The starting design was a 123-residue nanobody that sat against a GIY-YIG domain-containing protein (possibly just one domain of it) using all three CDRs.

Target sequence: MTQTPTPSLWLVYMVCCHDGSLYTGITNDLSKRLLAHNAGTASRYTRSRLPVVLAYKESQPTRGKALQREAALKKMSRPQKDRLASPAKT

Starting nanobody: QVQLVESGGGVVQPGRSLRLSCAASGFTGDRYLMGWYRQAPGKQRELVASIDSYVDGANYADSVKGRFTISRDNSKNTMYLQMNSLKPEDTAVYYCARYDARYSGTPRLYEYWGQGTQVTVSS

The predicted pose of the binder on its target:
Amino acid sequence: MTQTPTPSLWLVYMVCCHDGSLYTGITNDLSKRLLAHNAGTASRYTRSRLPVVLAYKESQPTRGKALQREAALKKMSRPQKDRLASPAKT
Amino acid sequence: QVQLVESGGGVVQPGRSLRLSCAASGFTGDRYLMGWYRQAPGKQRELVASIDSYVDGANYADSVKGRFTISRDNSKNTMYLQMNSLKPEDTAVYYCARYDARYSGTPRLYEYWGQGTQVTVSS
């Protein structure tokens, strides 16, 4: 039996925190991760800045690629992150 | 203008149920969190339950898990809180709140609150 691997469930995401800051993370279950953030059990950073709201997500083929992309997003300037998270151009 | 209007509060005996409604109007964003918060006399406002616009599922305070259910009906722009097995400690003013993530020039959450509805559980 031969199967081609399906695309990974891994995502890189950003949330907008109550104080306006952006938090970047990865997950293979965005629904569970967002629930954990808003329950205060996902990260000390977001726990002190609740609530958070999803600002951006993108799929990645593997966990390793998600980690690489996460690192790249964390190096972006805030204006670059804002452009990435924008639902419309301009 | 945007508006949140709560209804459904009242006085009930312990063990009974109430259903709160929060009608939302004027909102245009699709990236938001909505929730129910409550404040008892002399206490800080606390989260009761919340839902995110992007995912199915909800958060609940430990004190209400298994008894309360938050839901929404997007066709009516209304969020609900079904409160079963009410206890005297659930007595509080209940507030509907919404947090919008806006990306047009302002990188922060905008928060909106209703005026609150009183829930009193006493025998």

All structures and binding outcomes here are computed predictions, with no experiments behind them. Numbering is sequential along each chain rather than by an antibody scheme, and residues belong to the nanobody unless marked as the target's.

In CDR2, Val55 and Asn59 lay along the target helix spanning Leu30 to Ala39. In CDR3, Tyr99, Leu109 and Glu111 gathered around target His18, with the first two also meeting target Pro51, while Tyr103 and Pro107 reached the target's C-terminal region. CDR1 contributed Leu33 and a hydrogen bond from Arg31 to the target backbone.

Round 1 changed Tyr99 to Asp, and the prediction was a large loss in affinity. The tyrosine had rested against target His18 and Pro51. The variant could not be placed reliably, so its contacts are unknown, but a short, charged side chain was probably a poor replacement for the ring.

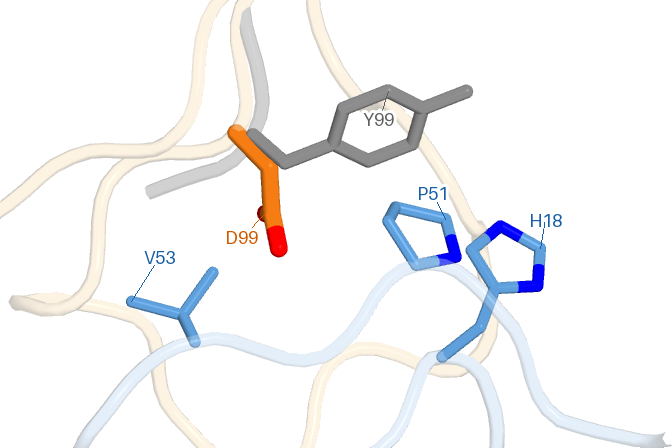
Tyr99 to Asp laid onto the earlier pose, with the old side chain gray, the new one orange, and target His18, Pro51 and Val53 blue. Only one of the repeated predictions is pictured each time, with dashes for its possible hydrogen bonds; the text counts only contacts that most of the models share.

Introduced in round 2, Asn59 to Thr left predicted affinity about the same. Asparagine had hydrogen-bonded to the backbone of target Leu35 and touched target Leu35, Asn38 and Ala39, whereas threonine kept only the last contact. The contacts don't explain why this cost so little, and the starting design stayed in place.

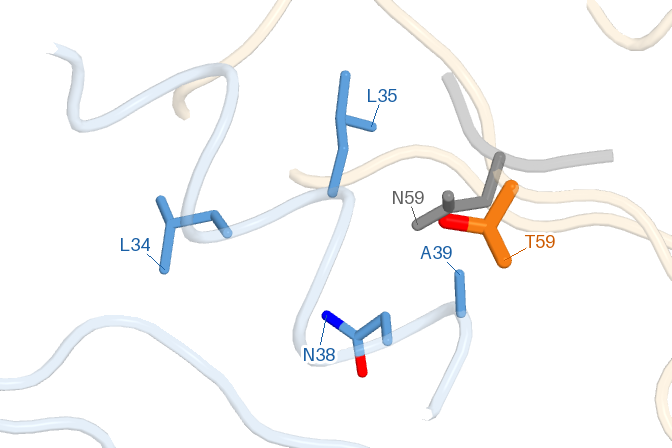
Asn59 to Thr beside target Leu34, Leu35, Asn38 and Ala39.

In round 3, calculations indicated that Leu109 to Val together with Glu111 to Arg strongly disfavored complex formation. The shorter valine no longer reached target Pro51, and arginine only grazed target His18, where glutamate had made a hydrogen bond. Tyr99 also lost that histidine. Either substitution could have contributed.

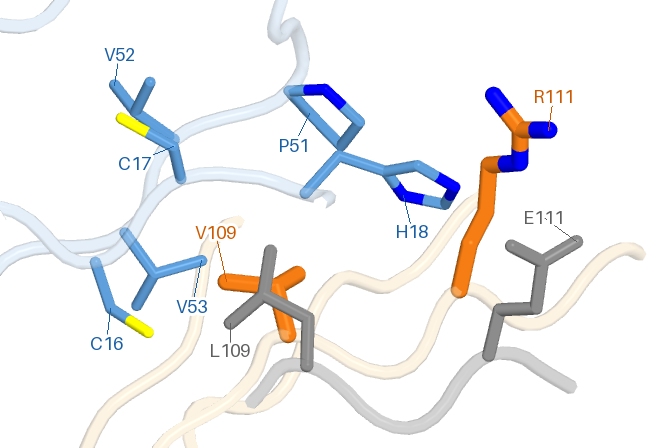
Leu109 to Val and Glu111 to Arg, with target Cys16 to His18 and Pro51 to Val53.

Round 4 set the Asp52 to Lys variant against the best design so far, and its modelled binding was far inferior. Aspartate had only brushed target Leu34 and the target strand from Val52 to Leu54. Lysine leaned on target Leu34, but Leu33 lost target Asn38 and Pro51, and Tyr54 shifted its contacts. A long, positively charged side chain may have been hard to accommodate on this largely nonpolar surface.

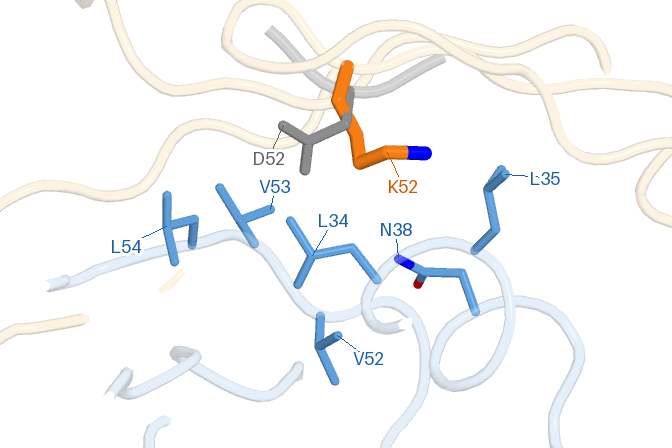
Asp52 to Lys near target Leu34, Leu35, Asn38 and Val52 to Leu54.

Round 5 paired Tyr54 to Trp with Tyr99 to Glu, for a large predicted loss in affinity. Tyr54 had lain against target Leu54 and Lys57, and Tyr99 against target His18 and Pro51. No trustworthy pose emerged. The resemblance to round 1 makes the acid at position 99 a suspect, though the tryptophan was never tested alone.

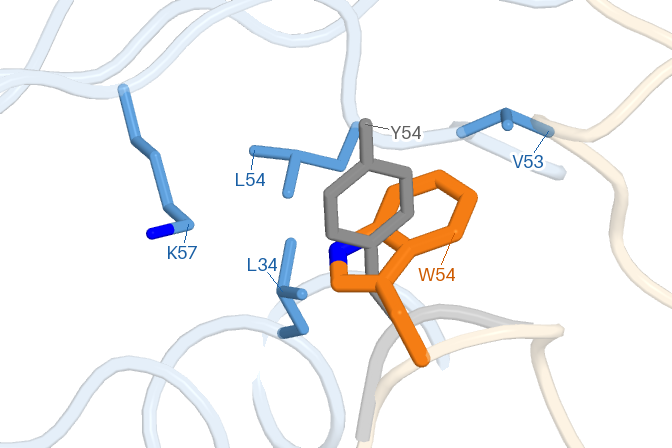
Tyr54 to Trp laid onto the earlier pose, with target Leu34, Val53, Leu54 and Lys57.

With Asp56 to Glu in round 6, computed affinity was essentially conserved. Aspartate had skimmed target Ser31, and the longer acid merely skimmed target Leu35 as well, as might be expected at the rim of an interface. Pro107 lost its hydrogen bond to target Arg78 without evident cost. The substitution was not kept.

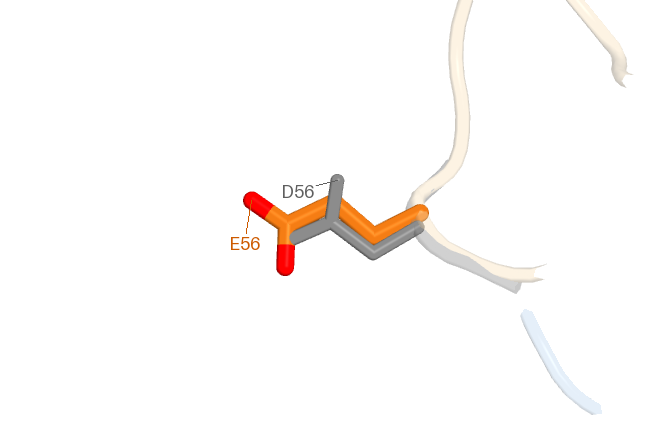
Asp56 to Glu, with no target residue close enough to be drawn.

The round 7 calculations indicated that Leu109 to Val, on its own, disfavored the complex. Leucine had spanned target Cys16, Cys17, His18, Pro51 and Val53, while valine held only target Cys16 and His18. This suggests that leucine's reach mattered. The setback was smaller than in round 3, implying that Glu111 to Arg had added harm there.

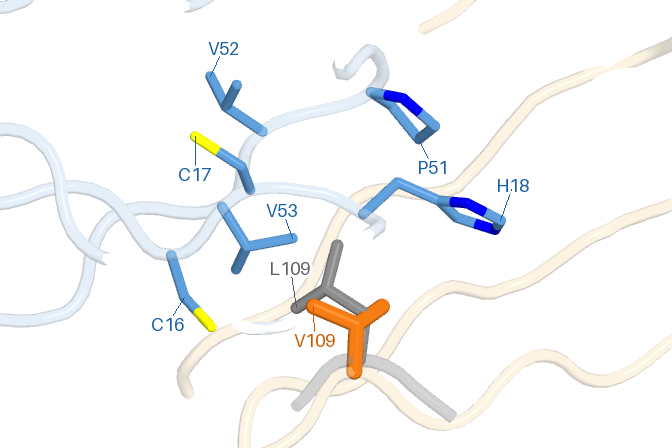
Leu109 to Val among target Cys16 to His18 and Pro51 to Val53.

In round 8, Arg31 to Ile was compared with the best design so far, still the start, and predicted binding was practically indistinguishable. A hydrogen bond to the backbone of target Ala55 gave way to nonpolar contact with target Leu54, perhaps an even trade. Arg31 stayed.

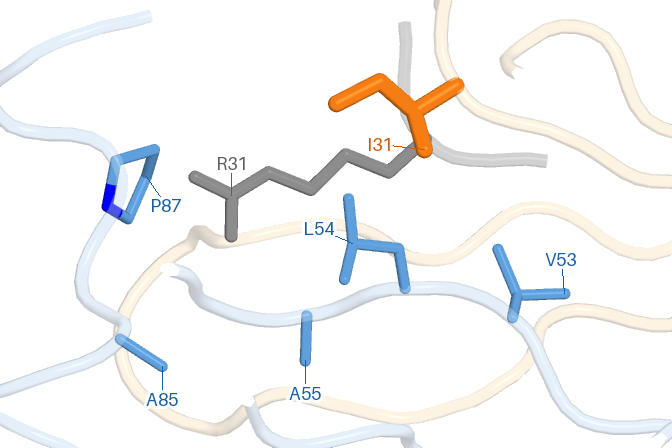
Arg31 to Ile with target Val53, Leu54, Ala55, Ala85 and Pro87.

Round 9 combined Tyr54 to Ile with Arg102 to Ile and gave a predicted gain in affinity. Ile54 kept the contact with target Leu54 but let go of target Lys57, and neighboring Val55 picked up target Leu30. Position 102 had no consistent target contact before or after. The contacts offer no clear explanation, and neither substitution can take the credit alone. Both were carried forward.

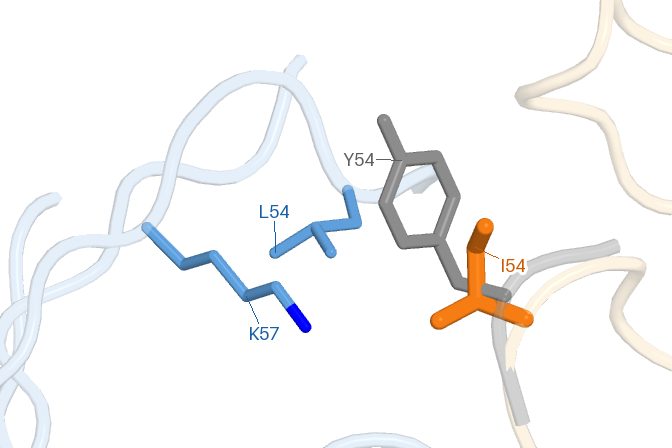
Tyr54 to Ile beside target Leu54 and Lys57.

Added to that design in round 10, Asp52 to Phe improved the modelled affinity. Where aspartate had hardly reached target Leu34, the ring settled against target Leu34, Leu35 and Asn38. Since lysine had fared badly here, the benefit probably came from covering the helix's leucines with an uncharged, hydrophobic group rather than from size alone. This became the best design so far.

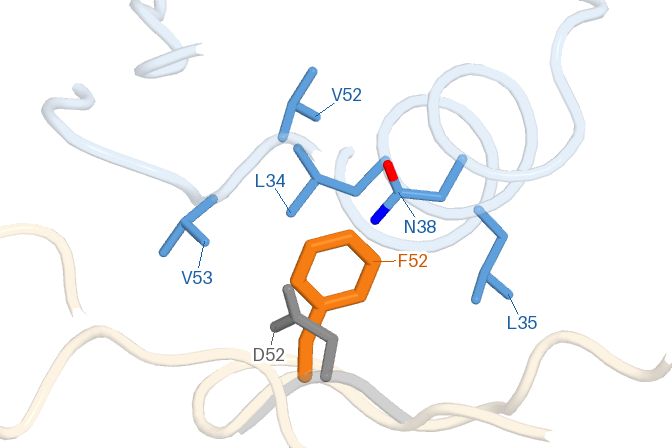
Asp52 to Phe with target Leu34, Leu35, Asn38, Val52 and Val53.

For round 11, Asn59 to Val was calculated to strongly disfavor binding. Valine touched target Leu35, Asn38 and Ala39, but its side chain could not replace asparagine's hydrogen bond to the target Leu35 backbone, and Leu33 lost target Pro51. Similarly shaped threonine had shed the same bond harmlessly, so polarity may have mattered, or the position may have become less forgiving with Phe52 on the same target helix.

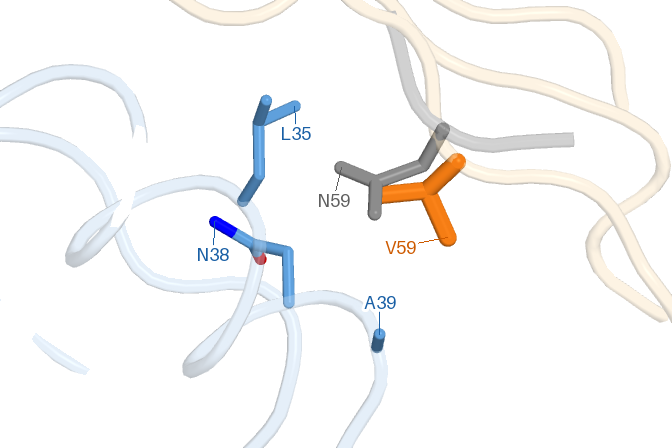
Asn59 to Val beside target Leu35, Asn38 and Ala39.

Round 12 weighed Arg108 to Lys against the best design so far and found about the same predicted binding. Arginine had made glancing contact with target Cys16, and lysine did so with target Cys16 and Gly20. Keeping the charge at a peripheral position apparently mattered little, even though Leu109 gained contacts. Arg108 was retained.

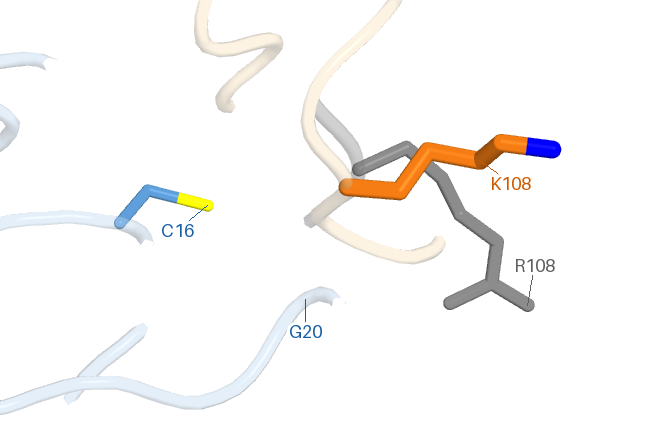
Arg108 to Lys near target Cys16 and Gly20.

Round 13 tried Tyr99 to Phe, with no appreciable change in computed affinity. Phenylalanine met target His18 and Pro51 just as tyrosine had, which suggests that the ring did the work and the hydroxyl was dispensable. The design kept its tyrosine.

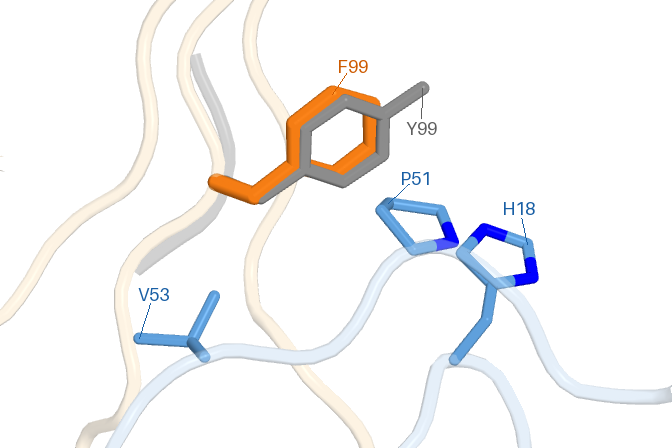
Tyr99 to Phe with target His18, Pro51 and Val53.

Introducing Ala101 to Leu in round 14's successor is described below; round 14 itself introduced Asn59 to Phe, which severely compromised predicted affinity. The ring touched only target Ala39, giving up the backbone hydrogen bond and the contacts with target Leu35 and Asn38. Threonine had been tolerated with that same contact in the starting design, so bulk, lost polarity or the changed surroundings seem likelier causes than the missing contacts alone.

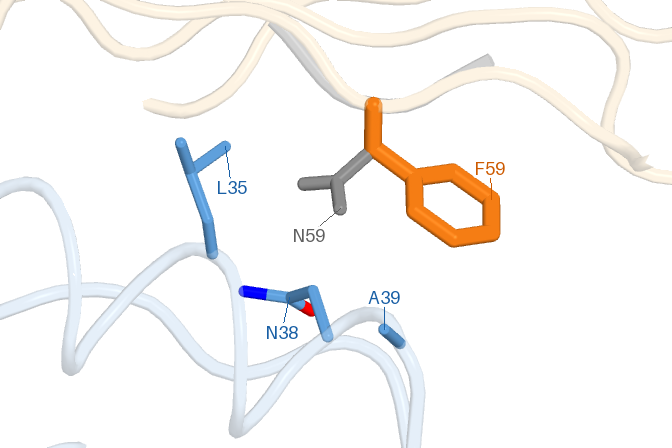
Asn59 to Phe beside target Leu35, Asn38 and Ala39.

In round 15, calculations indicated that Ala101 to Leu favored complex formation. Alanine had touched target Val53, whereas leucine bridged target Cys16 and Ala55 on two strands. Tyr103 traded contacts with target Ala55 and Ala85 for a hydrogen bond to the target Asp82 backbone, and Thr106 gained hydrogen bonds to target Arg78 and Asp82. The larger side chain may have both filled space and reseated CDR3. It was carried forward.

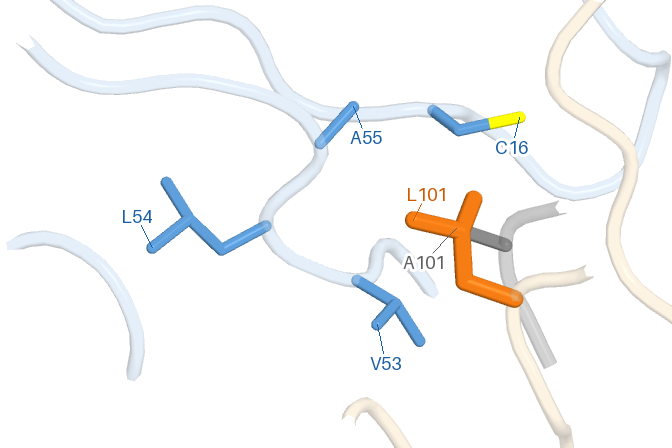
Ala101 to Leu with target Cys16, Val53, Leu54 and Ala55.

Round 16 set Tyr99 to Ile plus Leu109 to Met against that design, and modelled binding was far inferior. Ile99 kept target Pro51 but lost target His18, while Met109 added target His18 and Val52 to leucine's contacts. Pro107 lost both target Leu22 and its backbone hydrogen bond to target Arg78. Removing the ring is a plausible cause, but the substitutions were not separated.

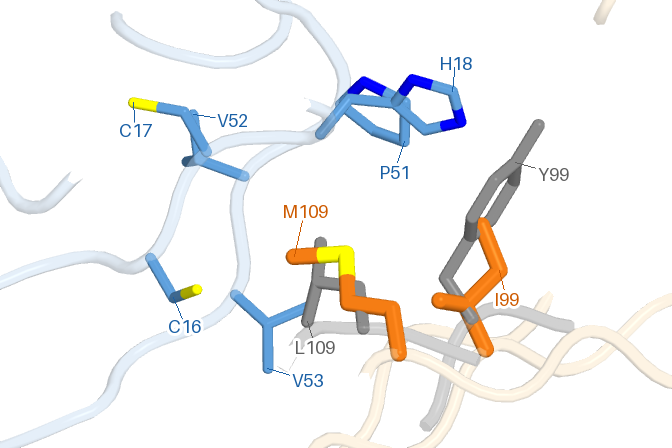
Tyr99 to Ile and Leu109 to Met, with target Cys16 to His18 and Pro51 to Val53.

Round 17 combined Tyr103 to His with Leu109 to Phe, giving a large predicted loss in affinity. Histidine preserved the hydrogen bond to the target Asp82 backbone but rested on target Ala85 instead of Asp82. Phe109 gained target His18 and Pro51 while losing target Cys16. Pro107 again came away from target Leu22 and Arg78, hinting that one or both substitutions had disturbed the loop.

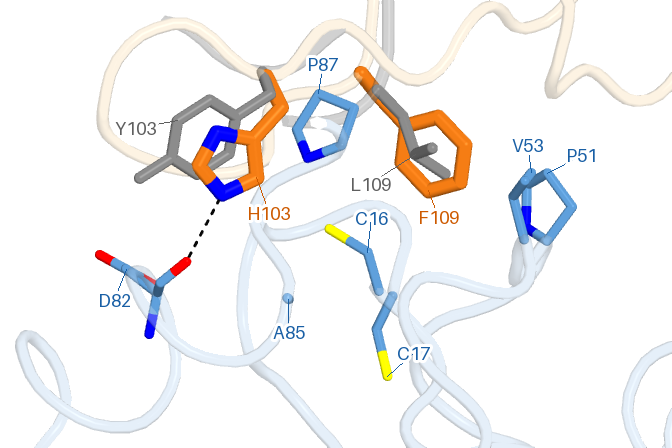
Tyr103 to His and Leu109 to Phe, with target Cys16, Cys17, Pro51, Val53, Asp82, Ala85 and Pro87.

The best design overall came from round 15 and carried Asp52 to Phe, Tyr54 to Ile, Ala101 to Leu and Arg102 to Ile. Its predicted binding was far better than the start's, and its interface was modelled with confidence.

Final nanobody: QVQLVESGGGVVQPGRSLRLSCAASGFTGDRYLMGWYRQAPGKQRELVASIFSIVDGANYADSVKGRFTISRDNSKNTMYLQMNSLKPEDTAVYYCARYDLIYSGTPRLYEYWGQGTQVTVSS

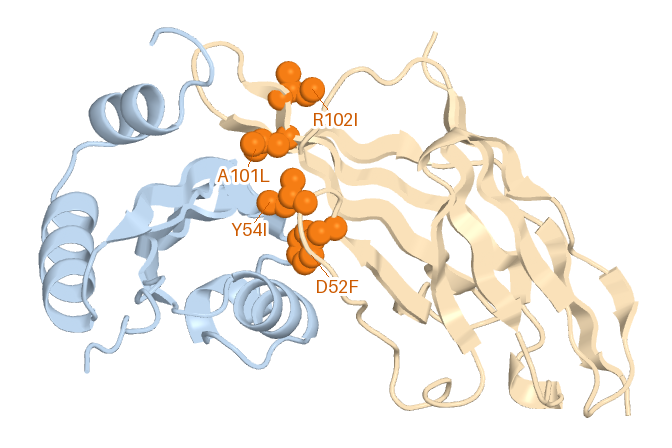
The whole final complex, with the target pale blue, the binder pale orange and the side chains that differ from the start as orange spheres.

Against this target, the predictions favor hydrophobic coverage supported by hydrogen bonds. Along the target helix around Leu34 and Leu35, that means Phe52, Val55 and a small polar residue at 59, with asparagine the best supported. Over the target's strands it means Leu101 and Leu109, along with Ile54, whose benefit was seen only together with Ile102. Around target His18, they favor an aromatic ring at 99, either Tyr or Phe, and Glu111 as a hydrogen-bond partner, while Tyr103, Thr106 and Pro107 hold the target's Arg78 and Asp82 region.

Positions 31, 56 and 108 each tolerated the one alternative tried. The predictions argue against an acid at 99, lysine at 52, valine or phenylalanine at 59, and shortening 109 to valine. They also suggest caution with reversing the charge at 111, or with CDR3 combinations that pull Pro107 off the target.